The target is a carbohydrate-binding protein from Bacteroidota, possibly a single domain of it: MTSGIQKALQNLNPYQKVEAETIAWSENIKAGQNKEVGSFITAKRNLAFTQIKSVEFGVEGAKKLTVRAGTTHNSKVEIEVRVDSQKGPLIATLKVPLTGGDNRWAMVSSEVLKTTGIHDVFFIFKGQAETDIAFLDYWMLTK

The starting binder is a nanobody, numbered sequentially along its chain: QVQLQESGGGLVQPGGSLRLSCAASGTFNRSYLTGWYRQAPGKERELVASIGSGGTIAYAESVEGRFTISRDNVKNTLYLQMNSLKPEDTAMYYCRDDEYDSWGQGTQVTVSS

Computed backbone of the complex, before any changes:
């Protein structure tokens, strides 16, 4: 119940691994845990999302976003990353590879549009499958 | 149901300017034109400018300060003003409608002396 809840009073440092369950709000997301990776999340259907509040991009911002993710579906699965709202500016899109299960992961990266300062970040999962469209273990930014 | 048409590309010398337009037409409830992308020969398509529903804008570092994205929601038209063009800006430019996940056919921008 309390696992993965962000602290309300501290900006989040994205320049390290951020567990996928570190979120302020979500829709159509379920939590999971296994011994190899610890906590992870599952996007249950198209347009499932997480909101991470108060992410500190810093004065120079990030150049790259990396996620550890996977899907069981052979259809296209993507993570859109937006700032400030679910319909805010898109700053990155990641193609989630077919990995075959919630214990199988790949690292994928995308360049990030220049974003500086403090923003809420939305991870929006897109896919045509009816359920369990993607798994996310962690994400991070790099300068 | 949404048809996107880019225009405004062409051949220009370094330092020049072009204004791209992306007009949406067809049957749609609400178009949400949000981004310009480009694809240079031999490279993957990349996002260069994005605008959110509330008007917040983001740019790739390579174009910030030189390109300006804007949107006219009444006309369902997305614009990209490109100033101080460089040879590395040469690419096919595409717009995208996020609501319908659709793309235009592109407009070629070529910057050479």
């Amino acid at each position: 119940m309390t696992s993965g809840i962000q602290k309300a009073l501290q900006n989040l440092n994205p320049y390290q691994k951020v567990e996928a369950e570190t979120i302020a709000w979500s829709e159509n997301i379920k939590a999971g845990q296994n011994k190899e990776v610890g906590s992870f999340i599952t996007a249950k259907r198209n347009l499932a999302f997480t909101q991470i509040k108060s992410v500190e991009f810093g004065v120079e911002g990030a150049k790259k976003l990396t996620v550890r993710a996977g899907t069981t579906h052979n259809s296209k699965v993507e993570i859109e990353v937006r700032v400030d709202s679910q319909k805010g500016p898109l700053i990155a899109t990641l193609k989630v590879p077919l990995t075959g299960g919630d214990n199988r992961w790949a690292m994928v990266s995308s360049e990030v549009l220049k974003t500086t300062g403090i923003h809420d970040v939305f991870f929006i999962f897109k896919g045509q499958a009816e359920t369990d469209i993607a798994f996310l273990d962690y994400w991070m930014l790099t300068k | 149901q949404v048809q996107l048409q880019e225009s405004g590309g062409g051949l220009v010398q370094p330092g020049g300017s072009l204004r791209l337009s992306c007009a949406a037409s067809g049957t749609f409830n609400r178009s949400y034109l949000t981004g310009w992308y480009r694809q240079a020969p031999g490279k993957e398509r990349e996002l260069v400018a994005s605008i959110g529903s509330g008007g917040t804008i983001a740019y790739a570092e390579s174009v910030e300060g030189r390109f300006t994205i804007s949107r006219d929601n009444v006309k369902n038209t997305l614009y990209l003003q490109m100033n101080s063009l460089k040879p590395e800006d040469t690419a096919m430019y595409y717009c995208r409608d996020d609501e319908y996940d659709s793309w235009g056919q592109g407009t070629q921008v070529t910057v050479s002396s």

The binder's CDR2 lies along a target loop running from Lys87 to Leu90 and reaches Leu113 and Lys114. Its CDR3 faces a charged patch that includes the target's Lys76, Glu80, Arg82 and Lys126. All structures and outcomes here are computed predictions, unverified by measurement. Each variant is compared with the baseline, the best design so far.

Would you expect Ser50Tyr with Thr56His to destabilise the complex? Yes, it is predicted to be greatly destabilised. In the baseline's CDR2, Ser50 hydrogen-bonds to the backbone of target Leu90, and Thr56 rests on target Pro89. The variant has no reliable docking, perhaps because two rings crowd this close approach.

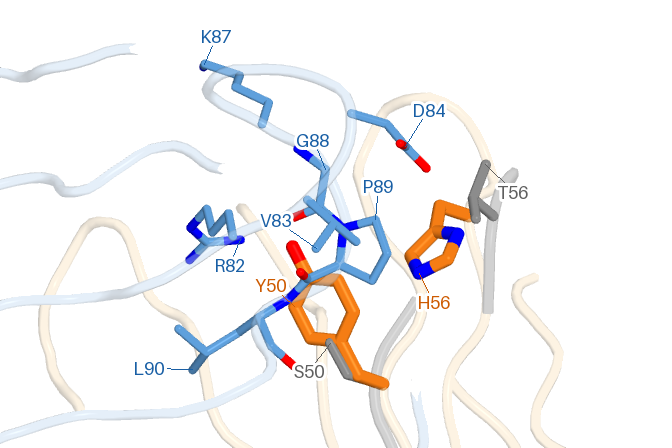
Ser50Tyr and Thr56His overlaid on the baseline near target Pro89 and Leu90, with old side chains gray, new ones orange and target residues blue. Each close-up shows one of several predicted models, with close polar atoms joined by dashes; the description keeps to bonds found in a majority of the models.

How would you rate Thr56Val with Ala58Ile? Very harmful to predicted binding. These CDR2 positions lie against target Pro89 and Leu113. Hydrophobic side chains might seem suitable, yet no convincing complex emerges. Isoleucine may need more room than alanine leaves.

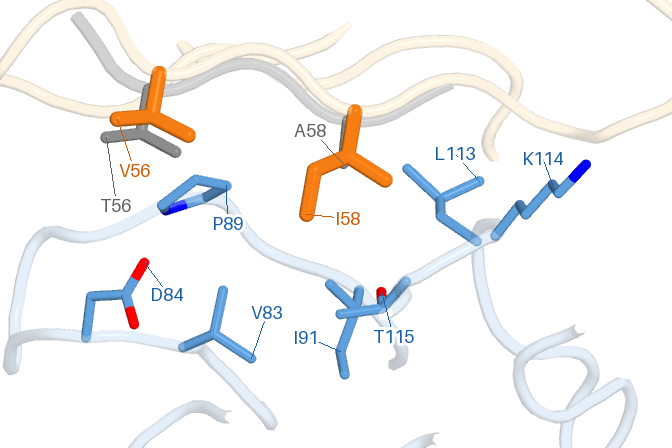
Thr56Val and Ala58Ile near target Pro89 and Leu113.

What is the net effect of Asp98Thr with Asp101Phe in CDR3? A large predicted gain, making this the baseline. The aspartates form salt bridges with target Arg82 and Lys76, respectively, but Asp98 also sits near the target's acidic Glu80. Thr98 instead hydrogen-bonds through its backbone to target Lys126, while Phe101 packs against Lys126, Gly127 and Gln128.

Elsewhere, binder Thr34 and Tyr37 gain hydrogen bonds to target Arg82 and Thr93, and binder Leu47 reaches target Ile91. Less repulsion and more packing plausibly outweigh the lost bridges, though neither substitution can be credited alone.

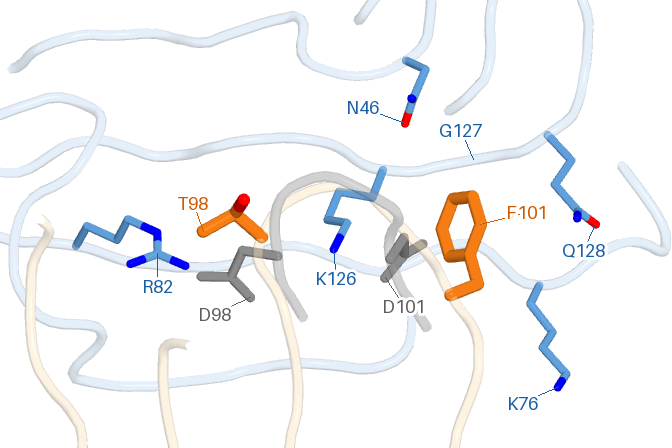
Asp98Thr and Asp101Phe near target Lys76, Arg82 and Lys126, with the old binder overlaid on the new pose.

Should Gly52Leu with Thr56Phe destabilise the complex? Yes, severely, by prediction. Gly52 in CDR2 only grazes target Lys87, Gly88 and Pro89, and Thr56 already meets Pro89. With both enlarged, the binder finds no dependable position, suggesting that light contact need not mean spare room.

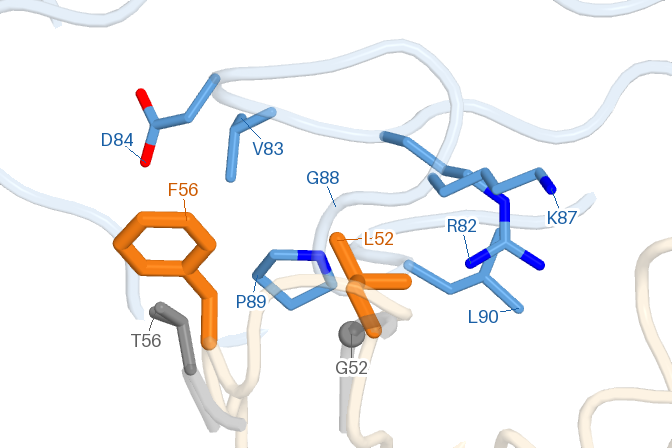
Gly52Leu and Thr56Phe overlaid on the baseline near target Lys87 to Pro89.

How does Gly52Arg with Arg96Lys rate? Most likely very harmful. Arg96 in the baseline's CDR3 pairs with target Glu78, close to target Lys126. Lysine preserves that charge, whereas arginine at 52 brings bulk and positive charge toward target Lys87. The latter seems the likelier problem, but there is no trustworthy pose to inspect.

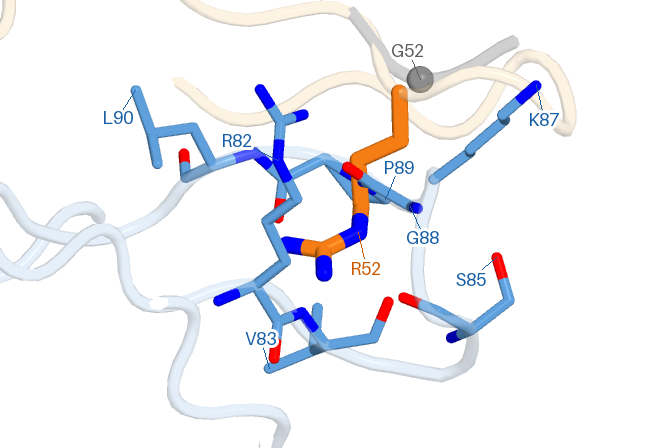
Gly52Arg overlaid on the baseline near target Lys87 to Pro89.

What do Ser50Tyr and Gly52Trp do to binding? They bring a large predicted loss. Ser50 both hydrogen-bonds to and packs against target Leu90, with Gly52 beside the same loop. Two aromatic replacements leave the docking unresolved, again consistent with crowding.

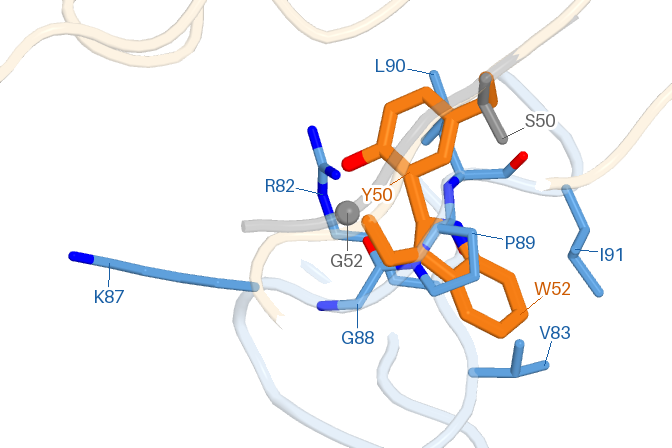
Ser50Tyr and Gly52Trp overlaid on the baseline near target Lys87 to Leu90.

Would Ser53Ile with Glu99Gln weaken the complex? Yes, it is expected to be much weaker. Ile53 in CDR2 keeps serine's backbone hydrogen bond to target Lys87 and adds packing there. However, binder Tyr32 stops packing on Lys87, and binder Glu64 on target Lys114. Position 99 in CDR3 only brushes target Lys126 either way, although it loses a potentially favorable charge. These changes do not fully explain so large a drop.

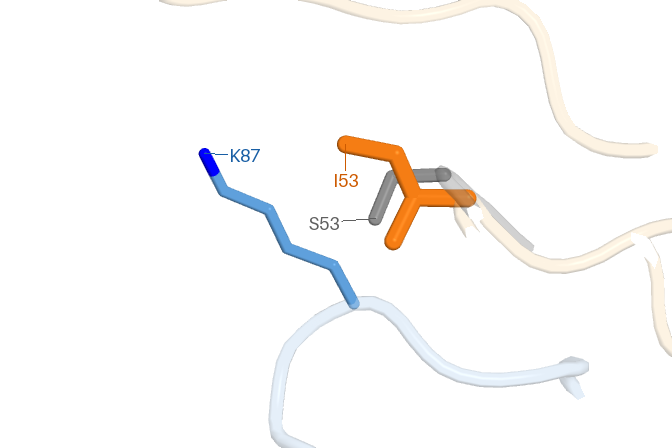
Ser53Ile beside target Lys87.

How would you judge Tyr32Asn with Phe101Tyr? Harmful, most likely. Shortening Tyr32 in CDR1 removes its hydrogen bond and packing with target Lys87. Tyr101 retains phenylalanine's contacts and adds target Asn46, and CDR3 gains backbone hydrogen bonds. But binder Tyr59 loses its backbone hydrogen bond to target Lys114, and Glu64 its salt bridge there. Gains on one side apparently fail to cover losses on the other.

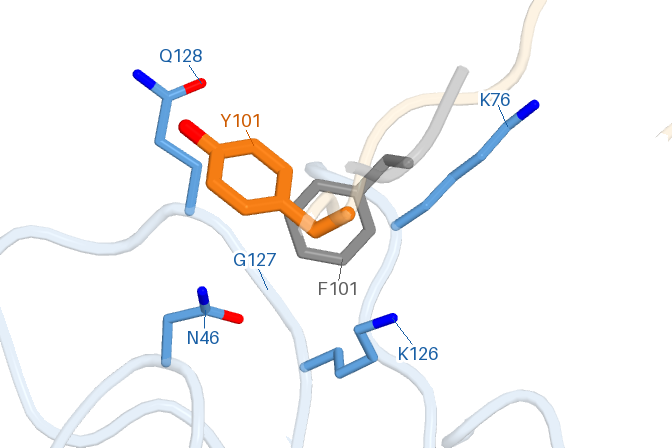
Phe101Tyr near target Asn46, Lys126, Gly127 and Gln128.

What is the net result of Ser50Leu with Asp97Arg? A steep loss in predicted binding, with no credible docking. Leucine lacks the hydroxyl that serine can offer the backbone of target Leu90. In CDR3, an acid on the fringe of target Lys126 becomes a like charge. Either could contribute.

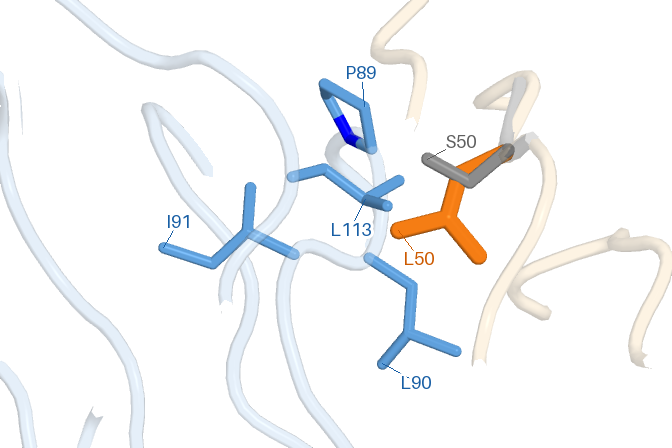
Ser50Leu overlaid on the baseline near target Pro89, Leu90 and Ile91.

Would you expect Gly52Tyr with Thr56Phe to destabilise the complex? Yes, the prediction is for a far less stable complex. Tyr52 hydrogen-bonds to the backbone of target Lys87 and packs on Gly88 and Pro89, while Phe56 covers target Pro89 and Ile91. Yet binder Thr34 and Tyr37 lose their hydrogen bonds, and Ser50 its packing on target Leu90. The rings seem to make their own contacts by displacing others.

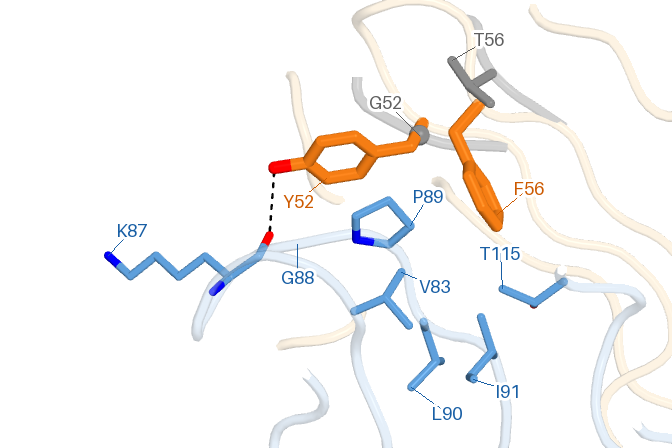
Gly52Tyr and Thr56Phe near target Lys87 to Ile91, with the old binder overlaid on the new pose.

How do you rate Thr34Glu with Arg96Lys? Probably harmful. Glu34 in CDR1 turns a hydrogen bond with target Arg82 into a salt bridge, but also approaches target Glu80. Lys96 switches partners from target Glu78 to Glu80. Binder Tyr100 gains contacts with target Lys76 and Val77, while Phe101 comes off target Lys126. The new repulsion and the rearranged CDR3 are both possible costs.

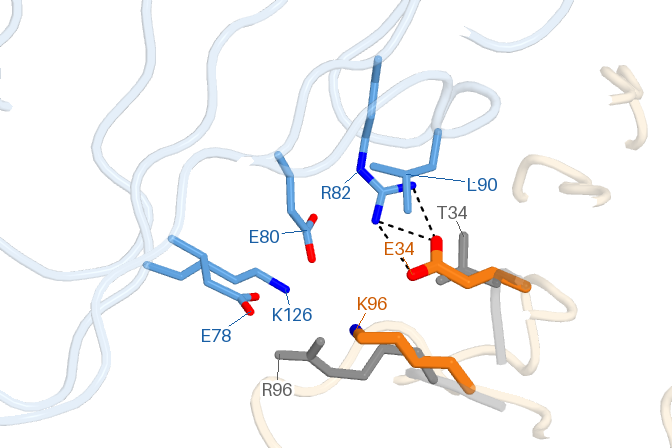
Thr34Glu and Arg96Lys near target Glu78, Glu80 and Arg82.

What is the overall effect of Gly52Ile with Tyr59Phe? A large predicted loss, and the model cannot place the binder with confidence. Tyr59 in CDR2 bonds to target Lys114 through its backbone, which phenylalanine could also do. Suspicion therefore falls more on the branched side chain at 52, beside the target loop.

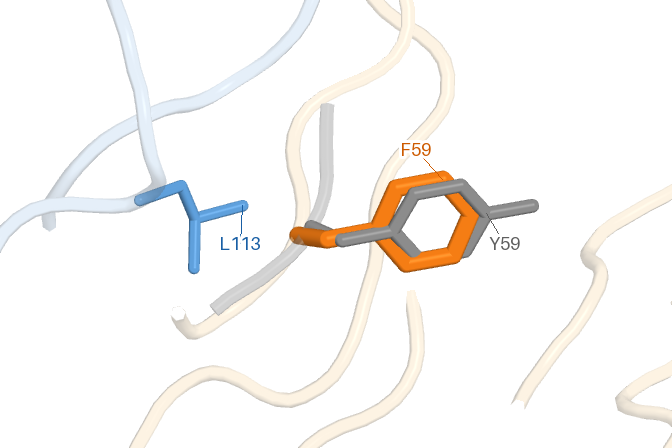
Tyr59Phe overlaid on the baseline near target Leu113.

Would Thr34Asp with Thr56Ser destabilise the complex? No, it is likely stabilised, and this variant becomes the baseline. Asp34 replaces the hydrogen bond to target Arg82 with a salt bridge and, unlike the longer glutamate, shows no close approach to target Glu80. Ser56 still packs on target Pro89 despite losing a methyl group. The better-placed charge, the smaller side chain or both may offset the loss of binder Tyr37's hydrogen bond to target Thr93.

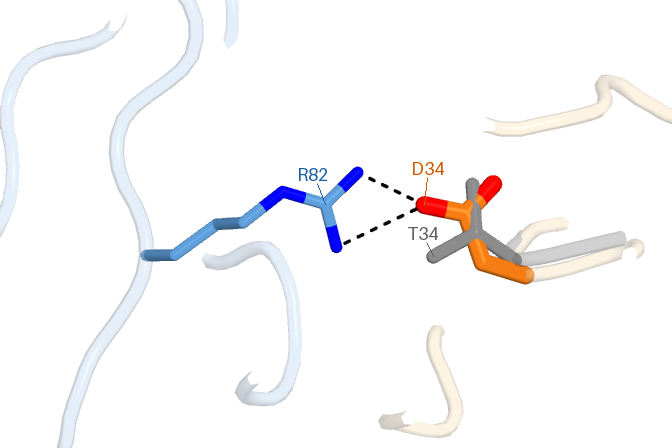
Thr34Asp beside target Arg82.

How does Tyr32Phe with Gly52Leu rate? Very harmful, according to the model, which yields no reliable complex. Phenylalanine lacks the hydroxyl that tyrosine can donate to the backbone of target Lys87. Leucine at 52 again adds bulk where glycine skims the target loop, and that recurring feature makes it the stronger suspect.

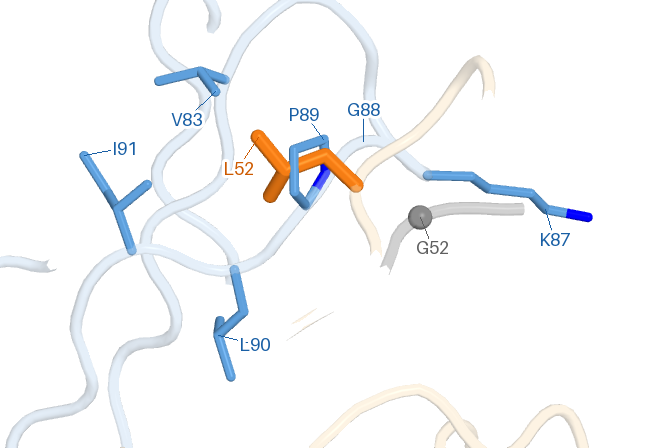
Gly52Leu overlaid on the baseline near target Lys87 to Pro89.

What is the net effect of Ile57Thr with Tyr100Arg? A predicted gain, so both are carried into the baseline. Thr57 in CDR2, like isoleucine, hardly meets target Pro89. Arg100 in CDR3 makes no lasting contact, where tyrosine grazed target Lys126. Framework Glu61 now packs on target Lys114, while binder Tyr32 loses its hold on target Lys87. The contacts do not clearly explain the improvement.

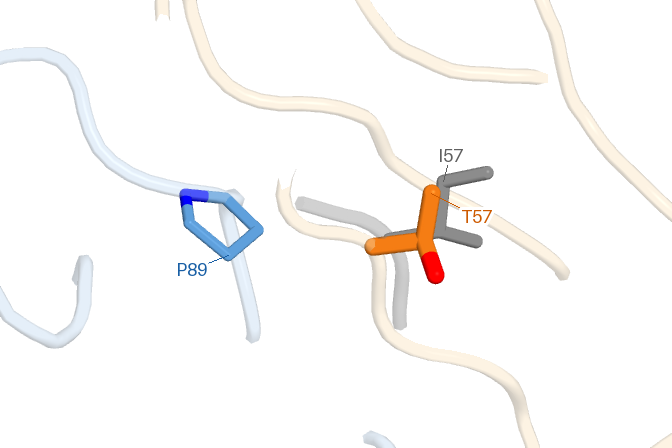
Ile57Thr beside target Pro89.

Should Ile51Gly with Phe101Leu weaken the complex? Yes, sharply, by prediction. Leu101 keeps the packing that Phe101 now makes on target Lys76, Glu78 and Lys126, and adds a backbone hydrogen bond to Lys76. Gly51 loses a faint contact with target Pro89, and binder Ser53 stops packing on target Lys87. Such modest changes suggest another cause: removing isoleucine may loosen CDR2 itself.

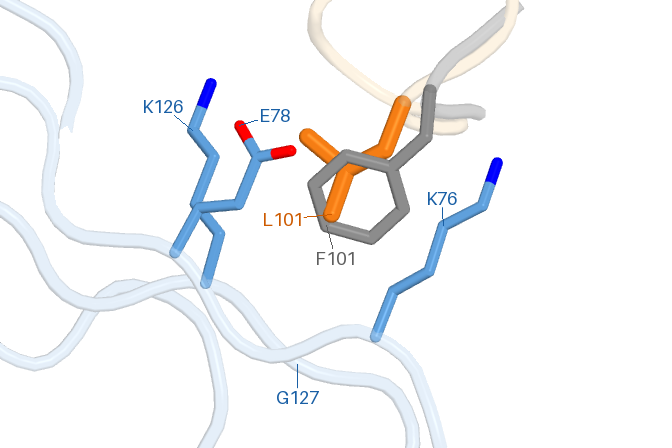
Phe101Leu near target Lys76, Glu78 and Lys126.

How would you rate Thr98Asp with Phe101Asn? Harmful, most likely. Asp98 forms salt bridges with target Arg82 and Lys126, but is again near target Glu80. Asn101 gives up the ring's packing. Binder Arg96 trades target Glu78 for Glu80, coming close to the positive Arg82 and Lys126, and binder Glu61 leaves target Lys114. Extra salt bridges apparently do not repay the repulsion and lost packing.

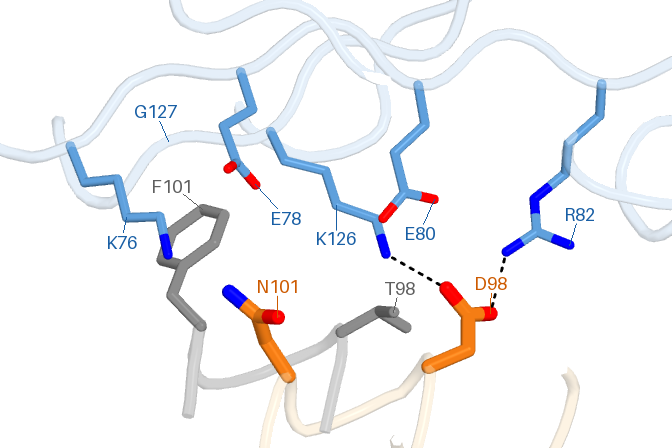
Thr98Asp and Phe101Asn near target Lys76, Glu80, Arg82 and Lys126.

What do Ser50Met and Tyr59Glu do to binding? They cause a large predicted loss and leave no convincing pose. Methionine replaces the small hydroxyl side chain at target Leu90. Glutamate could keep the backbone bond to target Lys114, but removes a ring that may support CDR2.

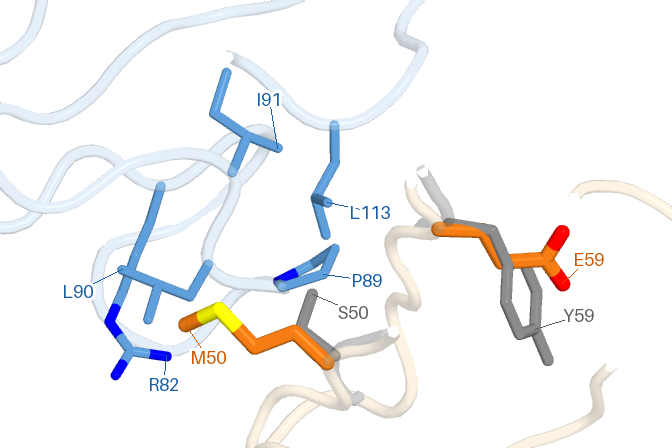
Ser50Met and Tyr59Glu overlaid on the baseline near target Leu90 and Leu113.

The best design overall carries Thr34Asp, Thr56Ser, Ile57Thr, Asp98Thr, Tyr100Arg and Asp101Phe. It has a confidently modelled interface and is predicted to bind far better than the start: QVQLQESGGGLVQPGGSLRLSCAASGTFNRSYLDGWYRQAPGKERELVASIGSGGSTAYAESVEGRFTISRDNVKNTLYLQMNSLKPEDTAMYYCRDTERFSWGQGTQVTVSS

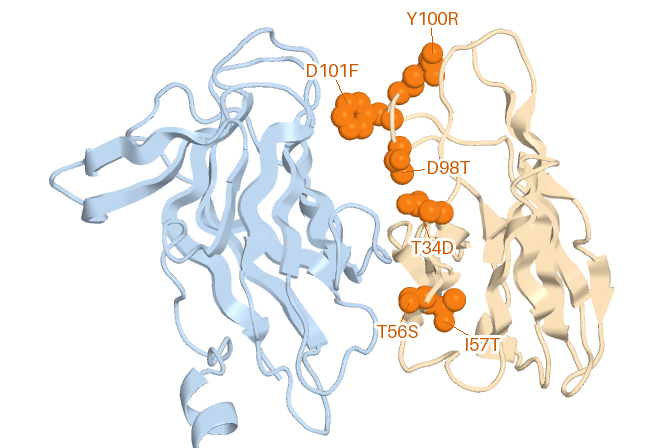
The final complex, target pale blue and binder pale orange, with side chains that differ from the start as orange spheres.

Against the target's Lys87 to Leu90 loop, the predictions favor small binder residues: serine at 50, 53 and 56, and glycine at 52. Framework Leu47 covers target Leu90, Ile91 and Leu113, with Ala58 also on Leu113. The binder holds target Lys114 through Tyr59's backbone, Glu61's packing and Glu64's salt bridge.

At the charged patch, they favor a short acid at binder position 34 for target Arg82, arginine at 96 for Glu78, neutral threonine at 98 for Lys126, and phenylalanine at 101 across Lys76, Glu78 and Lys126. They disfavor enlarging positions 50 or 52, stripping Ile51 to glycine, and placing acids near target Glu80. Because substitutions always come in pairs, these preferences remain inferences, best supported at 50 and 52, where every replacement accompanies a large predicted loss.